The target is a DUF4168 domain-containing protein from Mesonia, and the sequence shown may be just one domain of it. Its binding site is almost entirely helical, mixing hydrophobic side chains with many glutamines and a few acidic residues.

Target sequence: MLKSVKLNLFLFVAMLGTLGISAQTASKDVSDQDLNKFADAYQAVQMENQKAQQEMVVIIQDNGLEVARFQEIQQAQTDPNTKLDATEKELASHKAIIDNFQKMQPELESRMEEVINDTGLTMERYQEVAAAIQADRELQQELQAIMVKKTQGGAPAANSKG

The starting design is a 71-residue minibinder with four helices: SKKEKLLQKARLFFPPDDPAAIFIENAIKENDDLEEILEAIREFLKKSGGNSETSLALIFFQIIIKEIEEE

Folding the sequences together gives this model.
Amino acid sequence: MLKSVKLNLFLFVAMLGTLGISAQTASKDVSDQDLNKFADAYQAVQMENQKAQQEMVVIIQDNGLEVARFQEIQQAQTDPNTKLDATEKELASHKAIIDNFQKMQPELESRMEEVINDTGLTMERYQEVAAAIQADRELQQELQAIMVKKTQGGAPAANSKG
Amino acid sequence: SKKEKLLQKARLFFPPDDPAAIFIENAIKENDDLEEILEAIREFLKKSGGNSETSLALIFFQIIIKEIEEE
Repeated sequence: MLKSVKLNLFLFVAMLGTLGISAQTASKDVSDQDLNKFADAYQAVQMENQKAQQEMVVIIQDNGLEVARFQEIQQAQTDPNTKLDATEKELASHKAIIDNFQKMQPELESRMEEVINDTGLTMERYQEVAAAIQADRELQQELQAIMVKKTQGGAPAANSKG
Repeated sequence: SKKEKLLQKARLFFPPDDPAAIFIENAIKENDDLEEILEAIREFLKKSGGNSETSLALIFFQIIIKEIEEE
């Protein structure tokens, strides 16, 4: 019979992999409905992040810097061991960009919370489901399947005869 | 707590399979001081060598950390 524990070290390793008790409890609380709402919310949040990065690039360029140059100046200002070689004009541009990012941050967070709430999830529930998915491979696979289904809306159009 | 708040924000701003997401969550969990987290991000940016999407996201996250620190 298949009861020999000594021959199956896999069961021992599997038990070590479940040391995250709170993660297992959280995965029990995730319904299929929660997972579908999370998939919608996550996709919407990623779209907002992509928009935000485009907005950041526009802000940088509108203030007269290339993105790479902004990043160089930022690195030099946050690291006392890095020599700052920026001109006064570049420093003024960098300051204006940072001021705009600071204004943008609460607006972006509000937009993200709004798109999460539109799916029927609270921010708290979104975070709980996210944590449960990170700890549970079966939930990860189920989410991936849901995500693939949601993005295939345009892919199989070539199937029709016409 | 400030660390829980930061973890929630990191999960919003970074795809879960991005090396930056793994790095930033570990930095938050391993450090008790926001200044130590900022230093860890600074070192990661120096080593990453200019992936512009990741770098901008991390710079934006540095701004978030500083605002939470000022609370």

Every structure, and every gain or loss described here, is a computational estimate rather than a measurement. Each mutant carries substitutions in the parent sequence, meaning the best binder so far.

Q: Binder Gln8 hydrogen-bonds through its backbone to target Gln127, while Phe13, also in helix 1, lies against target Leu108, Glu109 and Met112. What do Q8R and F13Y do?

A: The pair is computed to be favorable, and both substitutions enter the parent sequence. The old contacts persist, and Tyr13 adds a hydrogen bond to target Glu109. A hydroxyl that reaches the carboxylate without sacrificing ring packing is a plausible benefit, though Arg8 may contribute too.

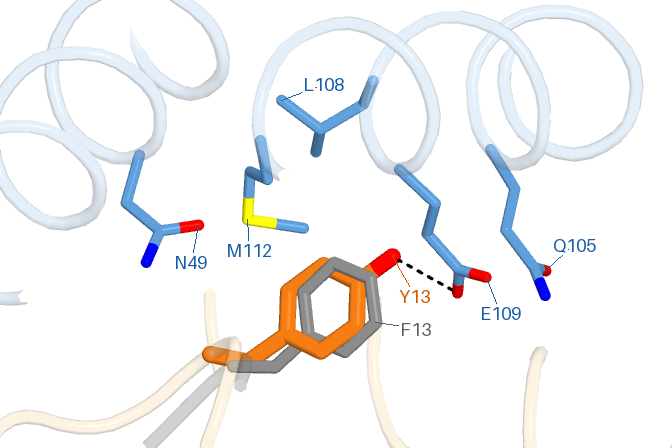
F13Y, with the old side chain gray, the new one orange, and target residues including Leu108, Glu109 and Met112 blue. Here and below, any dashes link polar atoms that lie close in one sampled model; the discussion ignores those that don't recur across predictions.

Q: Binder Lys9 forms a salt bridge with target Glu109, Leu12 nestles against target Met112, Met123 and Tyr126, and Glu53 meets target Gln53. How do K9L, L12V and E53H fare?

A: This mutant is computed to be unfavorable. His53 hydrogen-bonds to target Gln53, but Leu9 cannot form the salt bridge, Val12 falls short of target Tyr126, and binder Arg8 leaves target Gln127. Helix 1 probably sits less securely.

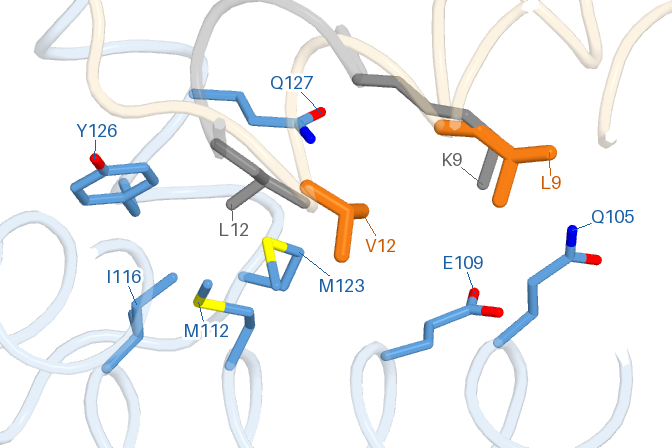
L12V and K9L, with target Glu109, Met112, Met123 and Tyr126.

Q: Binder Tyr13 hydrogen-bonds to target Glu109, Glu25 grazes target Gln134, and Ile59 rests on target Phe70, Gln71 and Gln74. What follows from Y13E, E25A and I59F?

A: Together they are computed to be strongly unfavorable. The binder shifts, Glu13 has only a backbone hydrogen bond to target Asn49, and Phe59 trades target Phe70 for Gln75. Replacing a packed ring with a negative charge near target Glu109 is a likely cost.

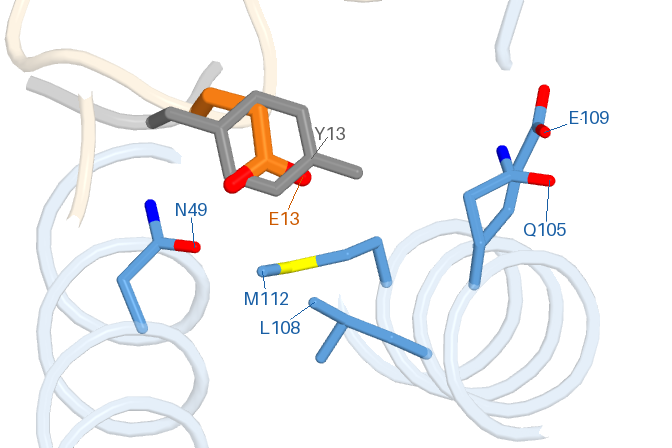
Y13E, with target Asn49, Leu108, Glu109 and Met112.

Q: Binder Arg8 contacts target Gln127, Leu12 sits against target Met112, Met123 and Tyr126, and Leu56 touches target Met56 and Val67. What about R8Q, L12F and L56I?

A: The result is computed to be strongly unfavorable. The binder cannot be placed reliably on the target, so there are no contacts to explain why.

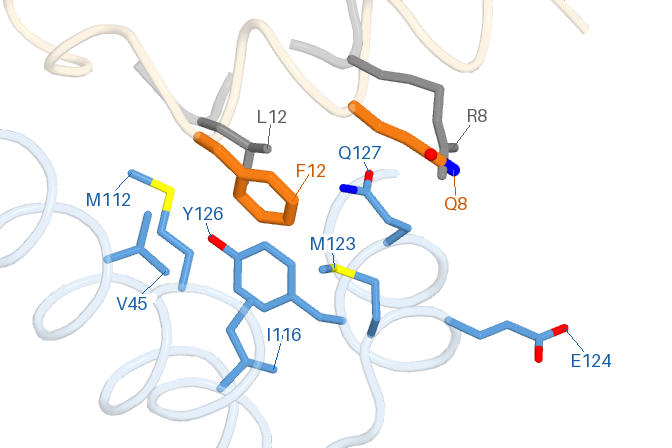
L12F and R8Q, with target Met112, Met123, Tyr126 and Gln127.

Q: Binder Tyr13, Glu53 and Ile59 have partners including target Glu109, Gln53 and Phe70, respectively. What happens with Y13F, E53N and I59F?

A: The combination is computed to be unfavorable. Phe13 keeps the ring packing without the hydrogen bond, Asn53 retains only a backbone bond to target Gln53, and Phe59 again loses target Phe70. Any of these losses could matter.

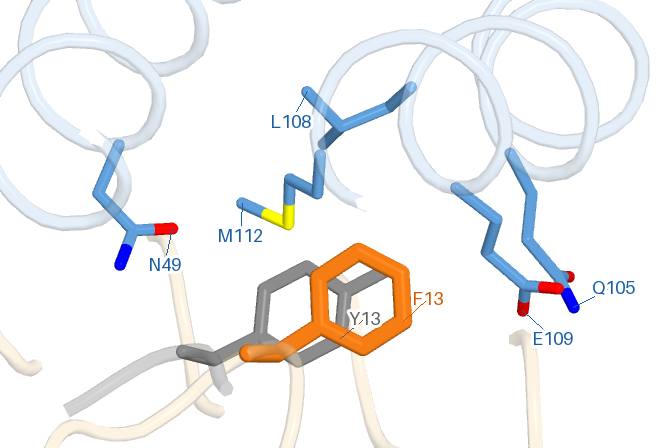
Y13F, with target Leu108, Glu109 and Met112.

Q: Binder Lys9 pairs with target Glu109, Leu12 reaches target Met112, Met123 and Tyr126, and Ile59 lies on target Phe70. How does a mutant with K9R, L12W and I59L compare?

A: It is computed to be strongly unfavorable. Arg9 keeps the salt bridge and Leu59 keeps its neighbors, but Trp12 loses target Met112 and Tyr126, along with a backbone bond to target Asn49. A poor fit of the bulky indole is the leading suspect.

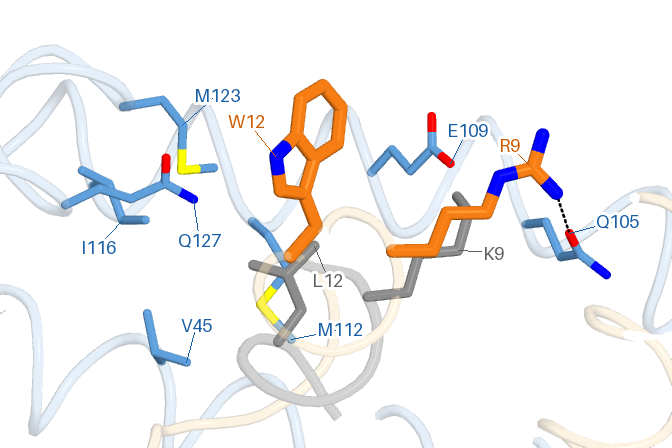
L12W and K9R, with target Gln105, Glu109, Met112 and Met123.

Q: In binder helix 4, Glu53 meets target Gln53, and Phe60 lies among target Met56, Phe101, Gln105 and Leu108. What do E53M and F60G bring?

A: They are computed to be unfavorable. Met53 still touches target Gln53 but drops its backbone hydrogen bond, and Gly60 offers only a backbone bond to target Gln105. Removing the ring probably leaves a hydrophobic patch uncovered, and glycine also tends to destabilize helices.

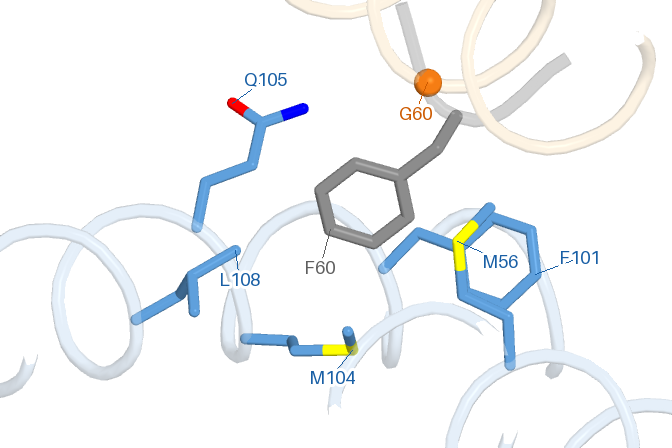
F60G, with target Met56, Phe101, Gln105 and Leu108.

Q: Binder Leu12 contacts target Asn49, Met112, Met123 and Tyr126, whereas Phe14, in the following loop, has no consistent target partner. What comes of L12Y and F14V?

A: The effect is computed to be strongly unfavorable. Tyr12 keeps both methionines and gains target Glu109 but loses Asn49 and Tyr126, while Val14 only brushes target Asn49. Binder Arg8 and Tyr13 lose their hydrogen bonds, suggesting that the substitutions unsettle helix 1.

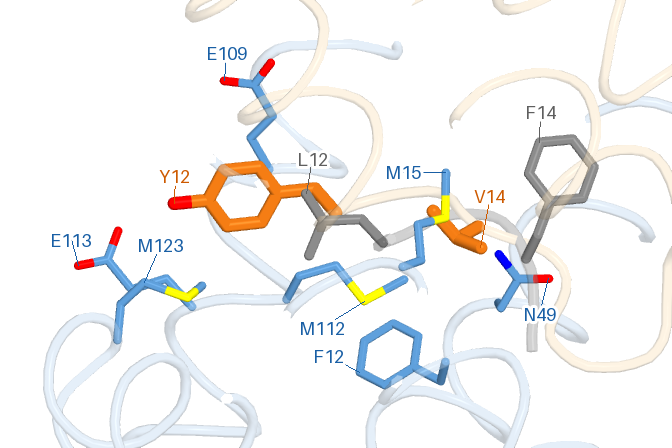
L12Y and F14V, with target Asn49, Glu109, Met112 and Met123.

Q: Binder Tyr13 covers target Leu108, Glu109 and Met112, and the backbone of Glu53 bonds to target Gln53. Where do Y13R and E53L lead?

A: To a mutant computed to be unfavorable. Arg13 makes a salt bridge with target Glu109 but gives up Met112, and Leu53 loses the backbone bond. Charge pairing may be a poor trade for aromatic packing here.

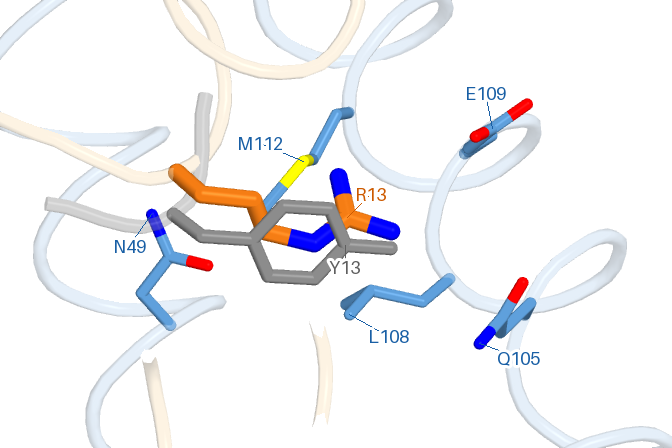
Y13R, with target Leu108, Glu109 and Met112.

Q: Binder Arg8 bonds to target Gln127, Arg11 contacts target Ala130, Ala131 and Gln134, and Leu45 in helix 3 skims target Gln75. What is the effect of R8Q, R11F and L45K?

A: This set is computed to be strongly unfavorable. Gln8 and Lys45 scarcely reach the target, Phe11 keeps only target Ala130, and binder Leu12 loses target Met123. Thinner contact along helix 1 may be responsible, though no single substitution can be blamed.

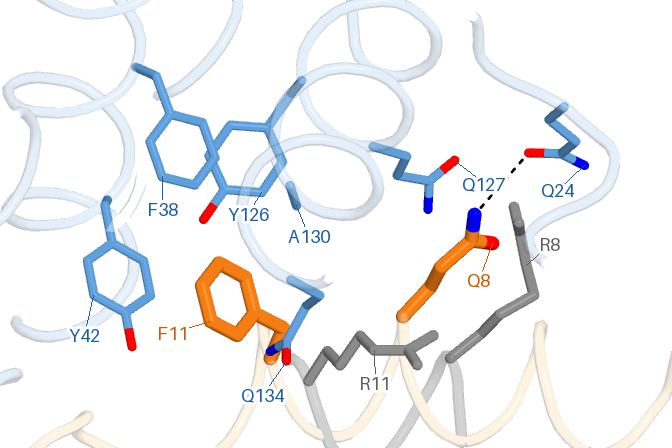
R11F and R8Q, with target Gln127, Ala130 and Gln134.

Q: Binder Tyr13 offers its hydroxyl to target Glu109, and Glu25 in helix 2 just reaches target Gln134. How do Y13F and E25I turn out?

A: The two are computed to be unfavorable. Ile25 now rests against target Gln134, but Phe13 lacks the hydrogen bond, and binder Leu12 loses its backbone bond to target Asn49. This adds support for the value of the hydroxyl, without isolating it.

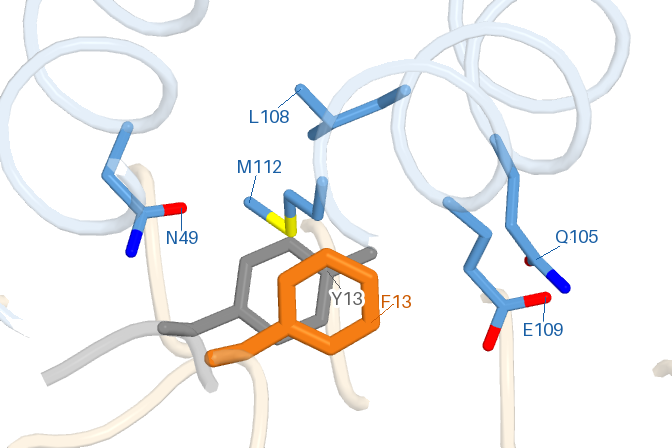
Y13F, with target Asn49, Leu108, Glu109 and Met112.

Q: Binder Arg8 engages target Gln127, and Phe60 covers the patch around target Met56 and Phe101. What if R8E accompanies F60G?

A: That pairing is computed to be strongly unfavorable. Glu8 touches target Gln127 without the backbone bond, and Gly60 again forfeits the ring's packing. The penalty exceeds that of E53M with F60G, hinting that charge reversal at binder position 8 has its own cost.

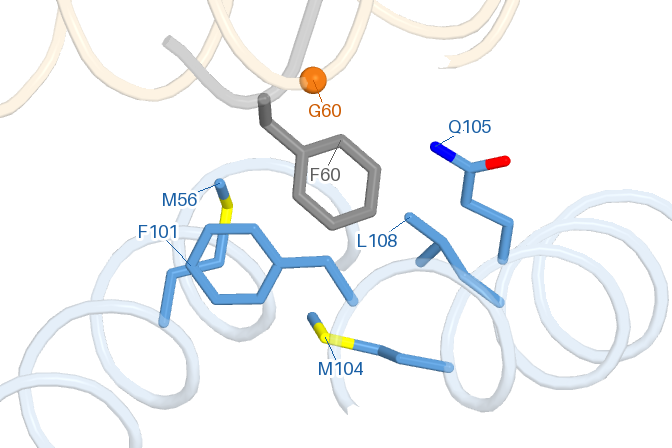
F60G, with target Met56, Phe101, Met104 and Leu108.

Q: Binder Phe14 makes no lasting contact with the target, and Leu45 only grazes target Gln75. What should we expect from F14M and L45M?

A: They are computed to be strongly unfavorable. Neither methionine engages the target much, so their contacts do not explain the result. Elsewhere, amid some gains, binder Tyr13 loses target Met112 and binder Pro15 loses target Tyr42. The original residues may support the binder's own fold.

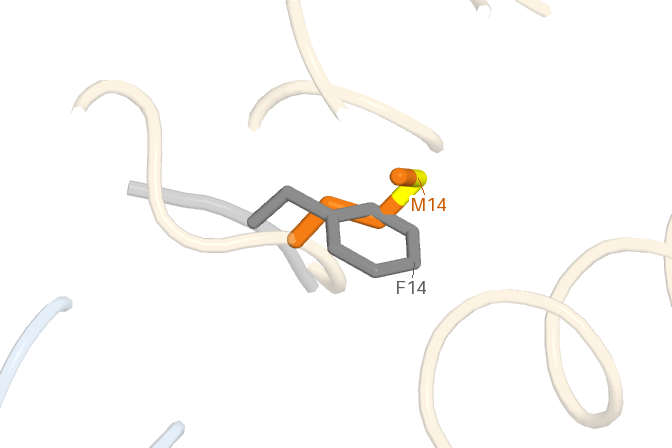
F14M, with no target residue near enough to be drawn.

Q: In the loop after binder helix 1, Pro16 leans on target Tyr42 and Asp17 lightly touches target Gln144. What do P16I and D17G do?

A: This mutant is computed to be strongly favorable and becomes the parent sequence. Ile16 fits against target Phe38, Tyr42 and Ile133 and makes a backbone hydrogen bond to Tyr42, while Gly17 has no regular partner. Isoleucine likely covers this hydrophobic cluster more fully, and glycine may let the loop adjust.

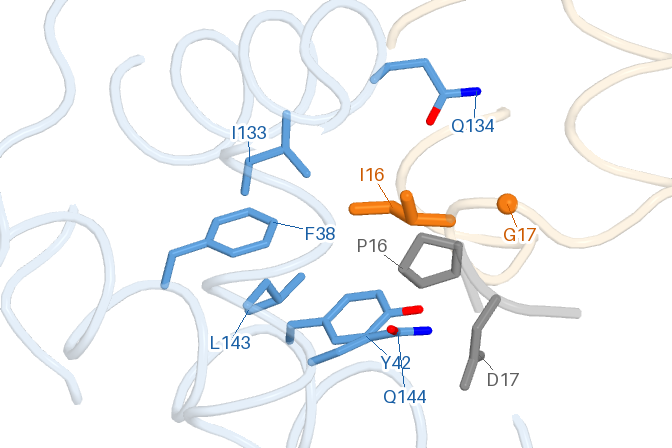
P16I and D17G, with target Phe38, Tyr42, Ile133 and Gln144.

Q: Binder Leu12 still rests on target Met112, Met123 and Tyr126, and Ala57 hardly reaches target Gln53. How do L12F and A57E fare?

A: The change is computed to be unfavorable. Phe12 keeps leucine's contacts and adds target Ile116, and Glu57 hydrogen-bonds to target Gln53. However, binder Arg11, Tyr13 and Glu53 each lose a contact, so the larger side chains may gain at their neighbors' expense.

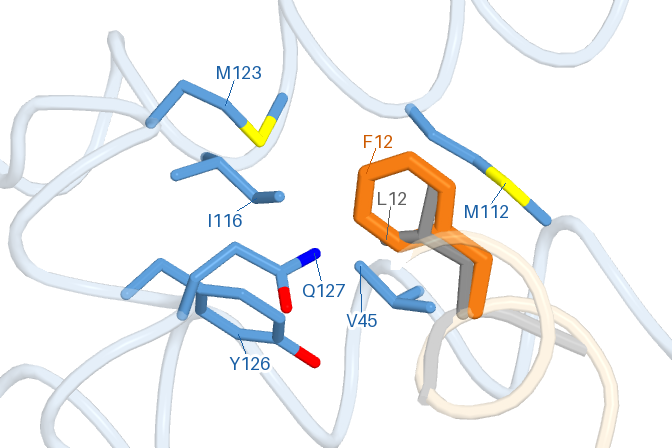
L12F, with target Met112, Ile116, Met123 and Tyr126.

Q: Binder Arg11 lies over target Ala130 and Ala131, Ser52 bonds through its backbone to target Gln71, and Ile63 meets target Ile98, Phe101 and Gln102. What follows from R11L, S52E and I63V?

A: The trio is computed to be favorable and joins the parent sequence. Leu11 and Val63 keep the same partners, Glu52 now lies against target Val67, and binder Gly17 gains a backbone bond to target Gln134. Leucine may suit the nonpolar alanines better than arginine does, but the credit cannot be divided.

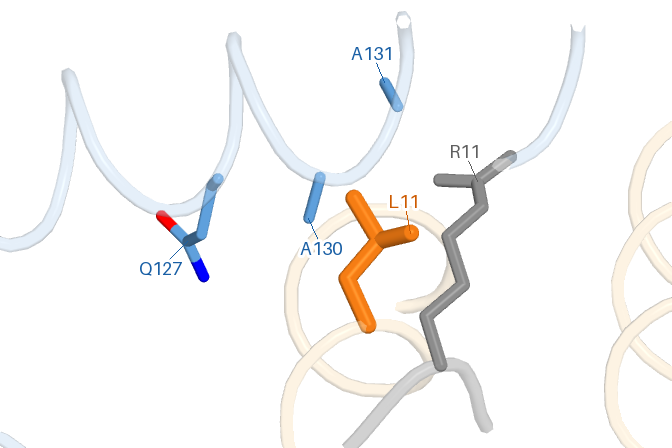
R11L, with target Gln127, Ala130 and Ala131.

Q: Binder Glu53 makes a backbone bond to target Gln53, and Phe60 spans target Met56, Phe101, Met104, Gln105 and Leu108. What about E53D and F60L?

A: These substitutions are computed to be strongly unfavorable. Asp53 has only glancing contact with target Gln53, and Leu60 retains just target Met56 and Met104. Leucine is hydrophobic, but probably too small to replace the ring across this broad patch.

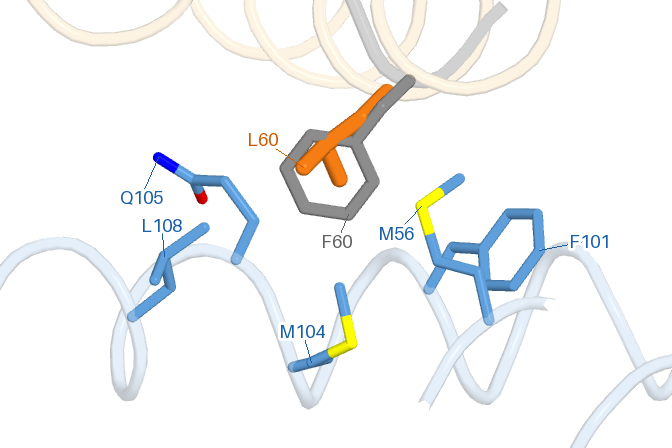
F60L, with target Met56, Phe101, Met104, Gln105 and Leu108.

The best design overall carries Q8R, R11L, F13Y, P16I, D17G, S52E and I63V. Together these are computed to be strongly favorable relative to the start, and the interface is predicted with confidence.

Final sequence: SKKEKLLRKALLYFPIGDPAAIFIENAIKENDDLEEILEAIREFLKKSGGNEETSLALIFFQVIIKEIEEE

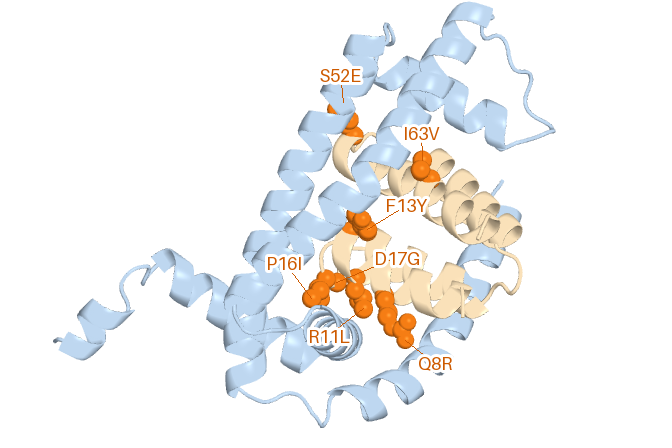
The final complex, with the target pale blue, the binder pale orange, and side chains that differ from the start as orange spheres.

So what does this target want from a binder? Because substitutions always come in groups here, preferences at single positions are inferences. Along binder helix 1, the predictions favor arginine at 8 beside target Gln127, a positive charge at 9 for target Glu109, and leucine at 11 over target Ala130 and Ala131. They favor leucine at 12 against target Met112, Met123 and Tyr126, and tyrosine at 13, which combines ring packing with a hydrogen bond to target Glu109.

In the binder's loop, they favor isoleucine at 16 against target Phe38, Tyr42 and Ile133, followed by glycine. In helix 4, they favor phenylalanine at 60, surrounded by aliphatic side chains at 56, 59 and 63, with glutamate retained at 53. Binder Arg42 and Lys46 contact target Asp79, though alternatives there are untested.

The predictions argue against shrinking binder Leu12 or making it aromatic, putting a charge at 13, an acid at 8 or phenylalanine at 59, and removing the ring at 60. They also favor leaving binder Phe14 and Leu45 in place, even though these residues hardly meet the target.